The target was the H/ACA RNA-protein complex protein Gar1 from Ignisphaera aggregans: MRTFSSLGPVEIVTKSKLILVKLDSSRNIPEIGSIVTDANGNYIGKIMDIIGPIDRAYAVIKPRSYAMLSSIKTSTVLFYRPRIQQKYCTSRGKRK

The starting design was an 84-residue minibinder: ESLVERLRREYASRARFEADGITLTFEGLELRERPGYVAVEFYYRVERPDGTEQEFVRKQRPKGSEPPSYARAAELVLEVAALQ

Here is the predicted structure of the unmutated complex.
Amino acid sequence: MRTFSSLGPVEIVTKSKLILVKLDSSRNIPEIGSIVTDANGNYIGKIMDIIGPIDRAYAVIKPRSYAMLSSIKTSTVLFYRPRIQQKYCTSRGKRK
Amino acid sequence: ESLVERLRREYASRARFEADGITLTFEGLELRERPGYVAVEFYYRVERPDGTEQEFVRKQRPKGSEPPSYARAAELVLEVAALQ
């Protein structure tokens, strides 16, 4: 089943050990709790927050473990798996 | 008491947070009805050392017994604001 969408490249790993990915304003906003993987499908963590300027937000990802953070670099491209029913094209008006 | 009511109570007074010359002021929250759940949007004003101001939003989906973490959220919002 092909259910993963591009989330984007890692911007930074915060001092609180969270991964930030800047979202493109032209894309759908991922749902909180979505599973995040690398390009090979390895589980990275889950989206815990969407935070940022109204017209540009970051996805905040809680990693599955602190040990894996050493392998996460700026520009690493991440992907997310939409939660149940996102495949039904239930688009929402975006907030900028 | 519902999770939404707890969130409103914890944010009832406006809060100001500061780090690295950036000031974050909580301005309020809105509830957004979605199919099968209620989403919460938190609004903040970011004031930078050069005097510029920008509005930030934090989007959350509360889950049943999952507790809110407003202090940690404020720290995270400040970290994101510092990237700009």

The site centred on the Gar1 strand running from M48 to P53. The binder's fourth strand paired with it, V57 and K59 making backbone hydrogen bonds to target G52 and I50. The binder's second helix lay across a neighbouring, largely hydrophobic patch that included target I12, I51 and Y58. All structures and binding effects described here were computed, and none was measured.

The first design made the substitution Q60R on the pairing strand, where the glutamine had packed against target D49. Predicted binding was far stronger, and this became the current lead. The arginine only grazed target I32, M48 and D49, while binder R34 gained a salt bridge to target E31. A positive charge near the acidic D49 plausibly helped, although such light contact hardly explained the size of the gain.

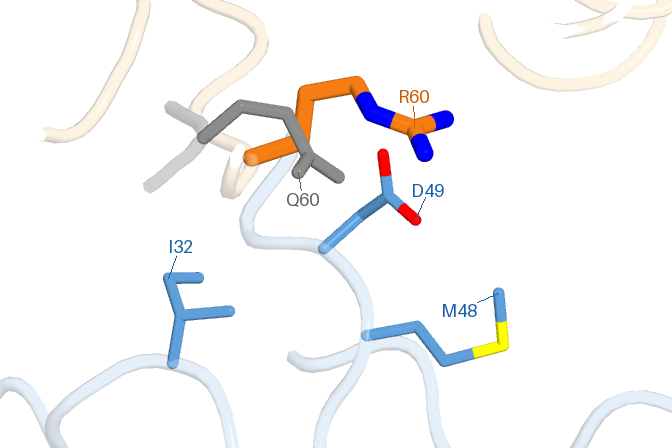
Q60R beside target I32, M48 and D49, with the old side chain in gray, the new one in orange and target residues in blue. Here and below, any dashes link polar atoms that lie close in one sampled model; only those that persist from model to model count as bonds in the text.

The next design combined F56W, R61N and L83Y. F56 had rested on target G52 and P53, R61 on target I32 near the like-charged target R83, and helix residue L83 on target E11, I12 and Y58. It came out behind in the prediction. The tryptophan added target I51, the asparagine made only glancing contact, and the tyrosine shifted to target I12, T14 and the K15 backbone. Binder R34 and Y37 lost contacts with the target's E31–I32 loop, but no single substitution could be blamed.

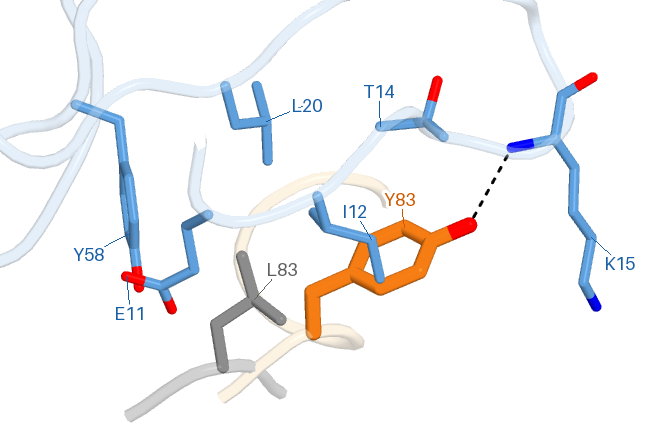
L83Y with target E11, I12, T14, K15, L20 and Y58.

L83Y was then made alone, replacing the leucine that touched target E11, I12 and Y58. The design ranked worse. The tyrosine packed on target I12 and L20 with no hydrogen bond, so in this setting it apparently gave up the leucine's fit for little in return.

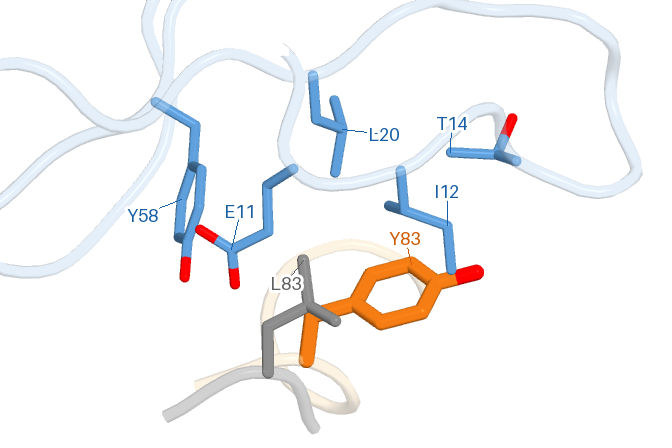
L83Y among target E11, I12, T14, L20 and Y58.

R58H replaced a strand arginine that formed a salt bridge with target D49 and packed on target I51. Predicted binding was essentially unchanged, and the substitution was set aside. The histidine hydrogen-bonded to D49 and packed on both residues, which suggested that a neutral partner could stand in for the ion pair.

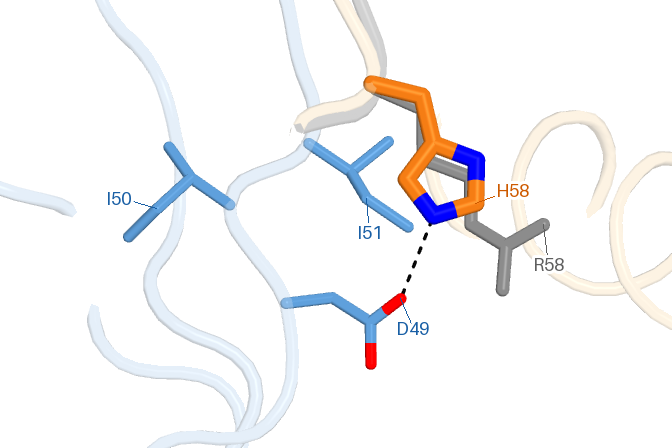
R58H next to target D49, I50 and I51.

With R60F, an aromatic ring took the place of the arginine that brushed target I32, M48 and D49. The result was a predicted loss. The phenylalanine touched the same residues just as lightly. Since arginine had now outranked both glutamine and phenylalanine, charge seemed to matter more here than bulk.

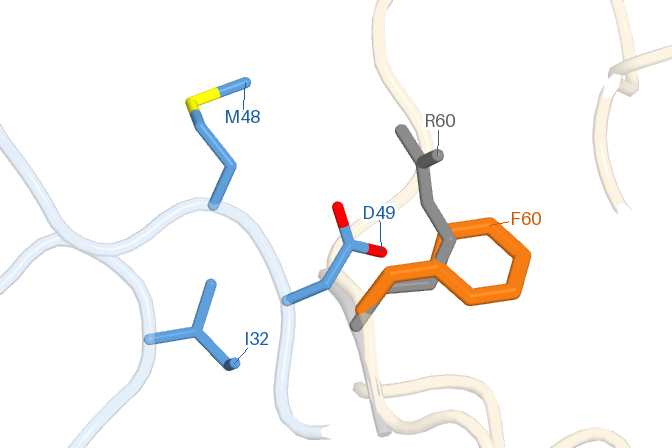
R60F near target I32, M48 and D49.

K59Y altered the strand residue whose backbone paired with target I50. This design ranked far worse. The backbone bond survived and the ring packed on target I50 and A57, but binder R34 and Y37 lost polar contacts with target E31 and I32. The ring may have disturbed how the binder sat against that loop.

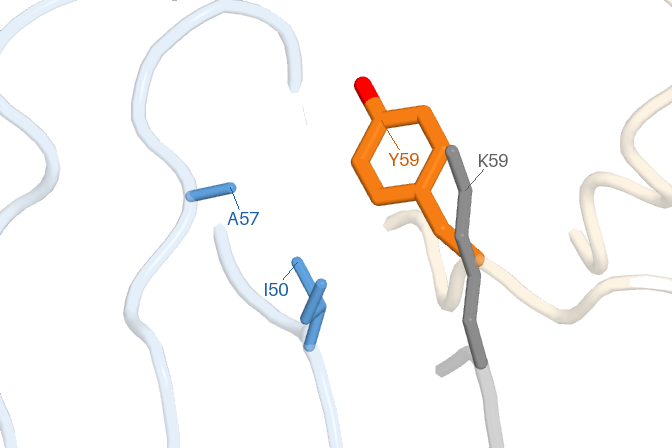
K59Y with target I50 and A57.

F56Q exchanged the ring lying over target G52 and P53 for a polar amide. Predicted binding was far weaker, and the model gave no reliable placement for the binder. Glycine and proline offer a surface well suited to a flat aromatic side chain, and losing that cover was the likely cause.

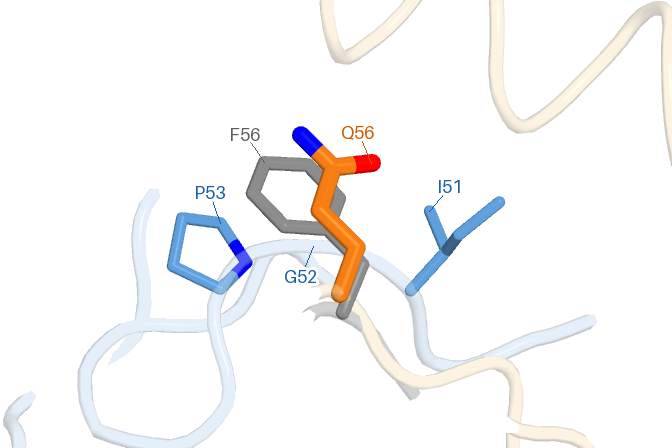
F56Q beside target I51, G52 and P53.

Y37K, V57L and E79V came together. Y37, on the third strand, had packed and hydrogen-bonded against target E31 and I32, V57 had paired with target G52, and helix residue E79 had touched target T14. The combination came out behind in the prediction. L57 and V79 kept their predecessors' contacts, while K37 formed a salt bridge with E31 but lost I32 and approached the positive target R83. Binder V80 and L83 also lost packing on target I51 and I12, respectively. Any of these changes might have contributed.

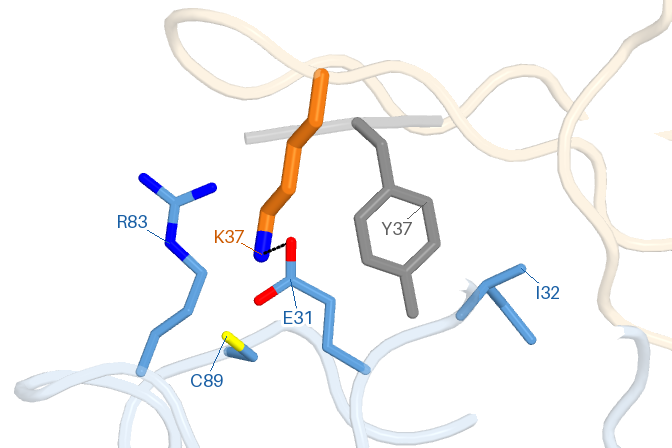
Y37K with target E31, I32, R83 and C89.

R34E reversed the charge of a second-strand residue that formed a salt bridge with target E31. The ranking hardly moved, and the current lead stayed. The glutamate made no lasting target contact, and binder Y37 lost its hydrogen bond to E31, so neither interaction appeared to be worth much.

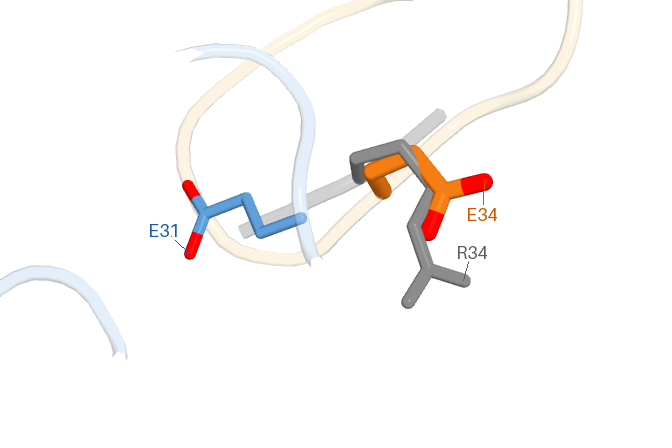
R34E and target E31.

Another design joined F56W, R58H and L83Y. The old residues had touched target G52 and P53, D49 and I51, and E11, I12 and Y58, respectively. It came out ahead in the prediction, and all three were carried forward. W56 spread over target I51, G52 and P53, H58 hydrogen-bonded to target D49, and Y83 packed on target I12 and T14 while bonding to the K15 backbone. Binder Y43 gained packing on target I54, and binder E79 a hydrogen bond to T14. Alone, R58H had been neutral and L83Y unfavorable, while F56W and L83Y had lost ground alongside R61N. The gain therefore belonged to the combination, perhaps because strand and helix settled together.

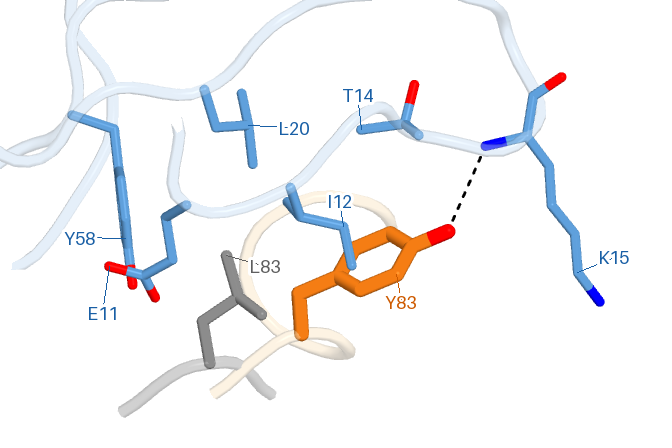
L83Y against target E11, I12, T14, K15, L20 and Y58.

E55Q removed the charge from a strand residue that packed on target I54 and paired with its backbone. There was no clear predicted gain or loss, and E55 stayed. The glutamine kept both contacts, as one would expect if neither relied on the charge.

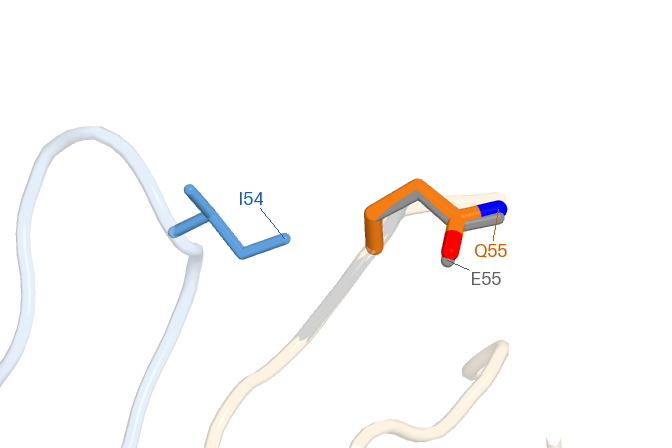
E55Q beside target I54.

R61N was next made on its own, replacing the loop arginine that lay close to target R83. The design ranked about level with the current lead and was not kept. The asparagine just reached target I32, and binder Y37 lost its packing on target E31. Any relief from repulsion was apparently small or offset.

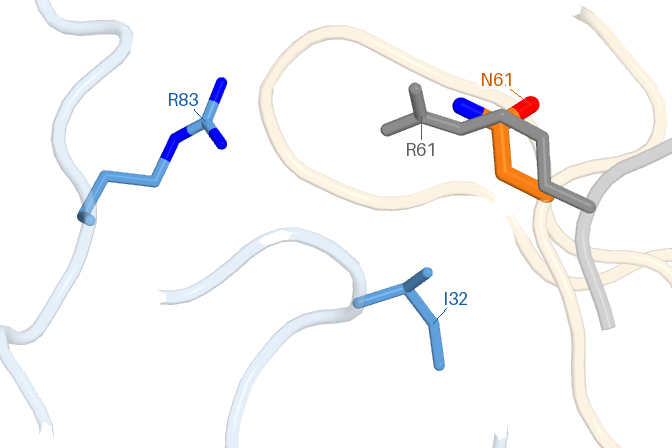
R61N with target I32 and R83.

K59F replaced the lysine that now both packed on target I50 and paired with its backbone. The predicted loss was large. The phenylalanine preserved those contacts and added target I29, but binder Y37 lost its packing on target E31 and I32. As with tyrosine, the ring seemed to gain local contact at the expense of a neighbour.

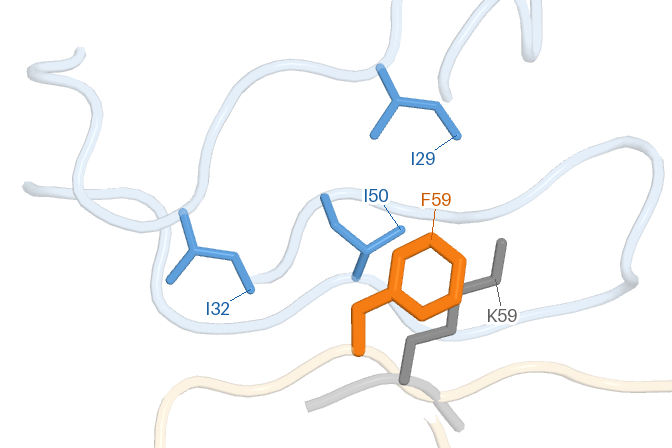
K59F among target I29, I32 and I50.

K59E put a negative charge at that same position against target I50. Predicted binding was weaker, though the drop was smaller than with either ring. The glutamate kept the backbone bond and packed on target I32 and I50, while binder R34 and Y37 lost polar contacts with target E31. All three replacements had removed a positive charge and disturbed contacts with this loop, so the lysine's charge and slender shape may both have mattered.

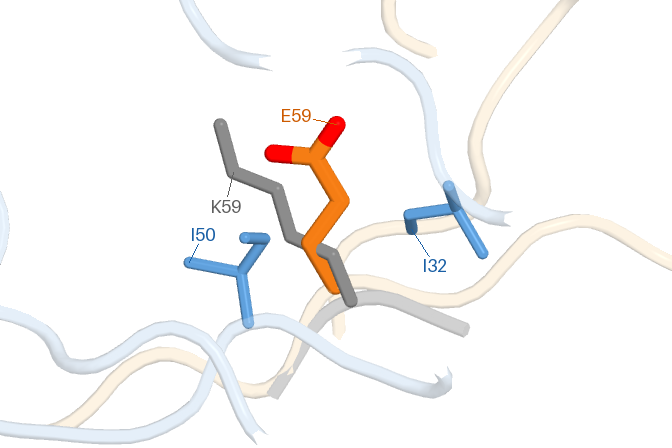
K59E with target I32 and I50.

Y70R changed a residue of the second helix that had no consistent contact with Gar1. The design ranked better and became the current lead. The arginine made no stable contact either. Binder R61, however, now packed on target E31 and formed a salt bridge with it, while R34 and Y37 let go of that residue. The effect was presumably indirect, through overall charge or a small shift in pose, and the contacts did not settle which.

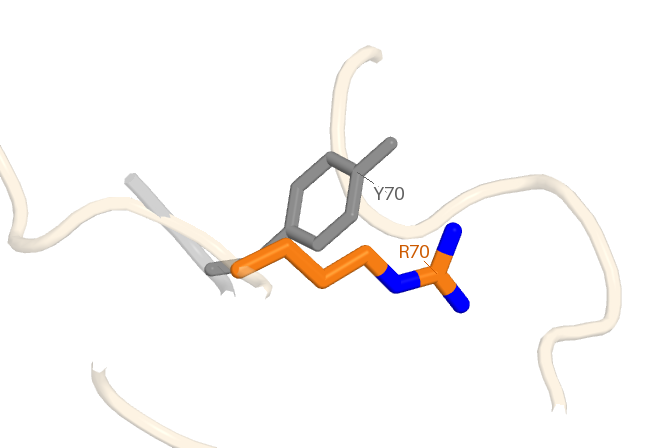
Y70R, with no target residue near enough to be drawn.

H58N replaced the histidine that hydrogen-bonded to target D49 and packed on D49 and I51. It came out behind in the prediction. The asparagine kept the hydrogen bond and the I51 contact but no longer packed on D49, and binder R61 lost its hold on target E31. Arginine and histidine had performed alike here, so asparagine may simply have been too small.

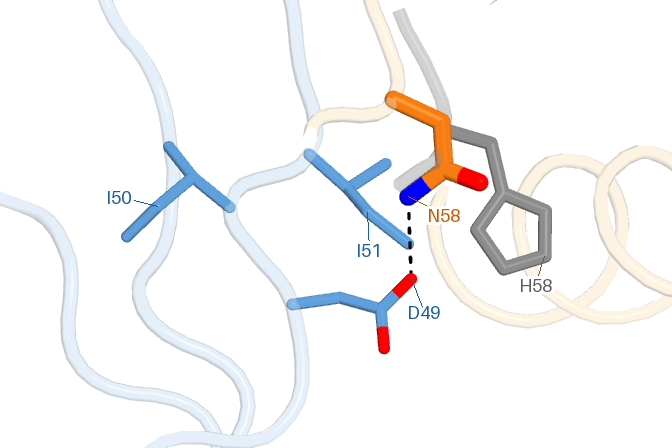
H58N next to target D49, I50 and I51.

Q54A, E55M and E79Q were made together. Binder Q54 had grazed target P53, E55 had paired with and packed on target I54, and E79 had packed on target T14 and hydrogen-bonded to T14 and S16. The design ranked far worse. A54 lost touch with the target, M55 kept the old contacts, and Q79 retained two hydrogen bonds but lost the T14 packing and the bond to the S16 backbone. Binder R61 also released target E31, and V80 left target Y58. A loosened helix was one plausible explanation, but the substitutions were not separated.

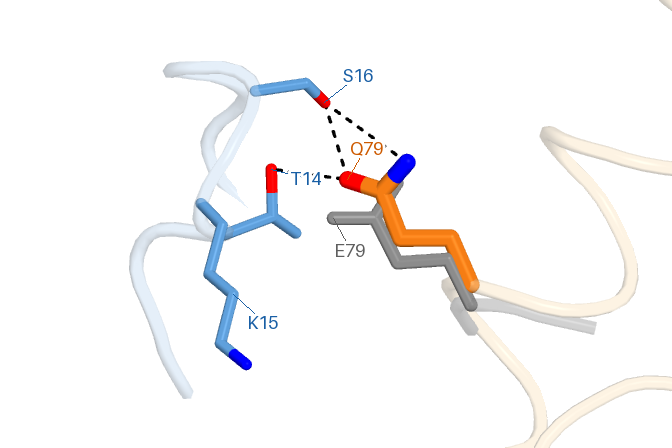
E79Q with target T14, K15 and S16.

The best design overall was the one that added Y70R to Q60R, F56W, R58H and L83Y. It ranked far better than the start, and its interface, in which R60 formed a salt bridge with target D49, was predicted with confidence.

Its sequence was: ESLVERLRREYASRARFEADGITLTFEGLELRERPGYVAVEFYYRVERPDGTEQEWVHKRRPKGSEPPSRARAAELVLEVAAYQ

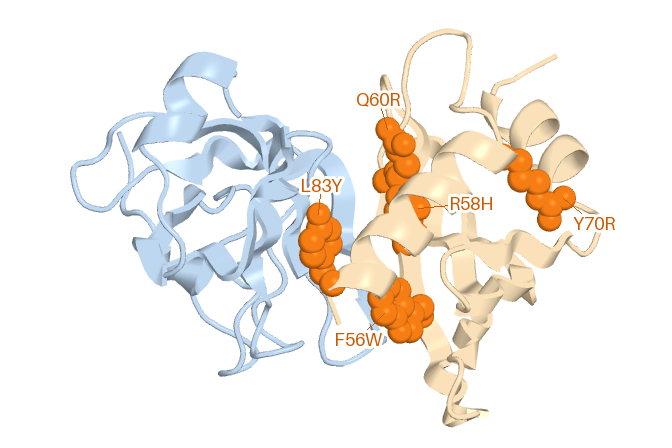
The whole final complex, with the target in pale blue, the binder in pale orange and side chains that differ from the start as orange spheres.

The predictions favored a binder that paired with Gar1's strand through the backbone of its residues 55, 57 and 59. Along that strand they favored an aromatic ring at 56 over target G52 and P53, histidine or arginine at 58 against target D49 and I51, lysine at 59, and arginine at 60 near D49. On the helix, hydrophobic L76, V77 and V80 covered target I51, and E79 bonded to target T14 and S16, although none of these was tested alone. Tyrosine at 83 was part of a predicted gain only together with W56 and H58, and arginine at 70 was favored without direct contact. The charges at binder 34 and 55 mattered little where tested.

The choices to avoid, by these predictions, were glutamine at binder 56, asparagine at 58, a ring or an acid at 59, and a neutral residue in place of R60. Added contacts were no guarantee of stronger predicted binding, particularly when they came at the cost of others along the target's E31–I32 loop.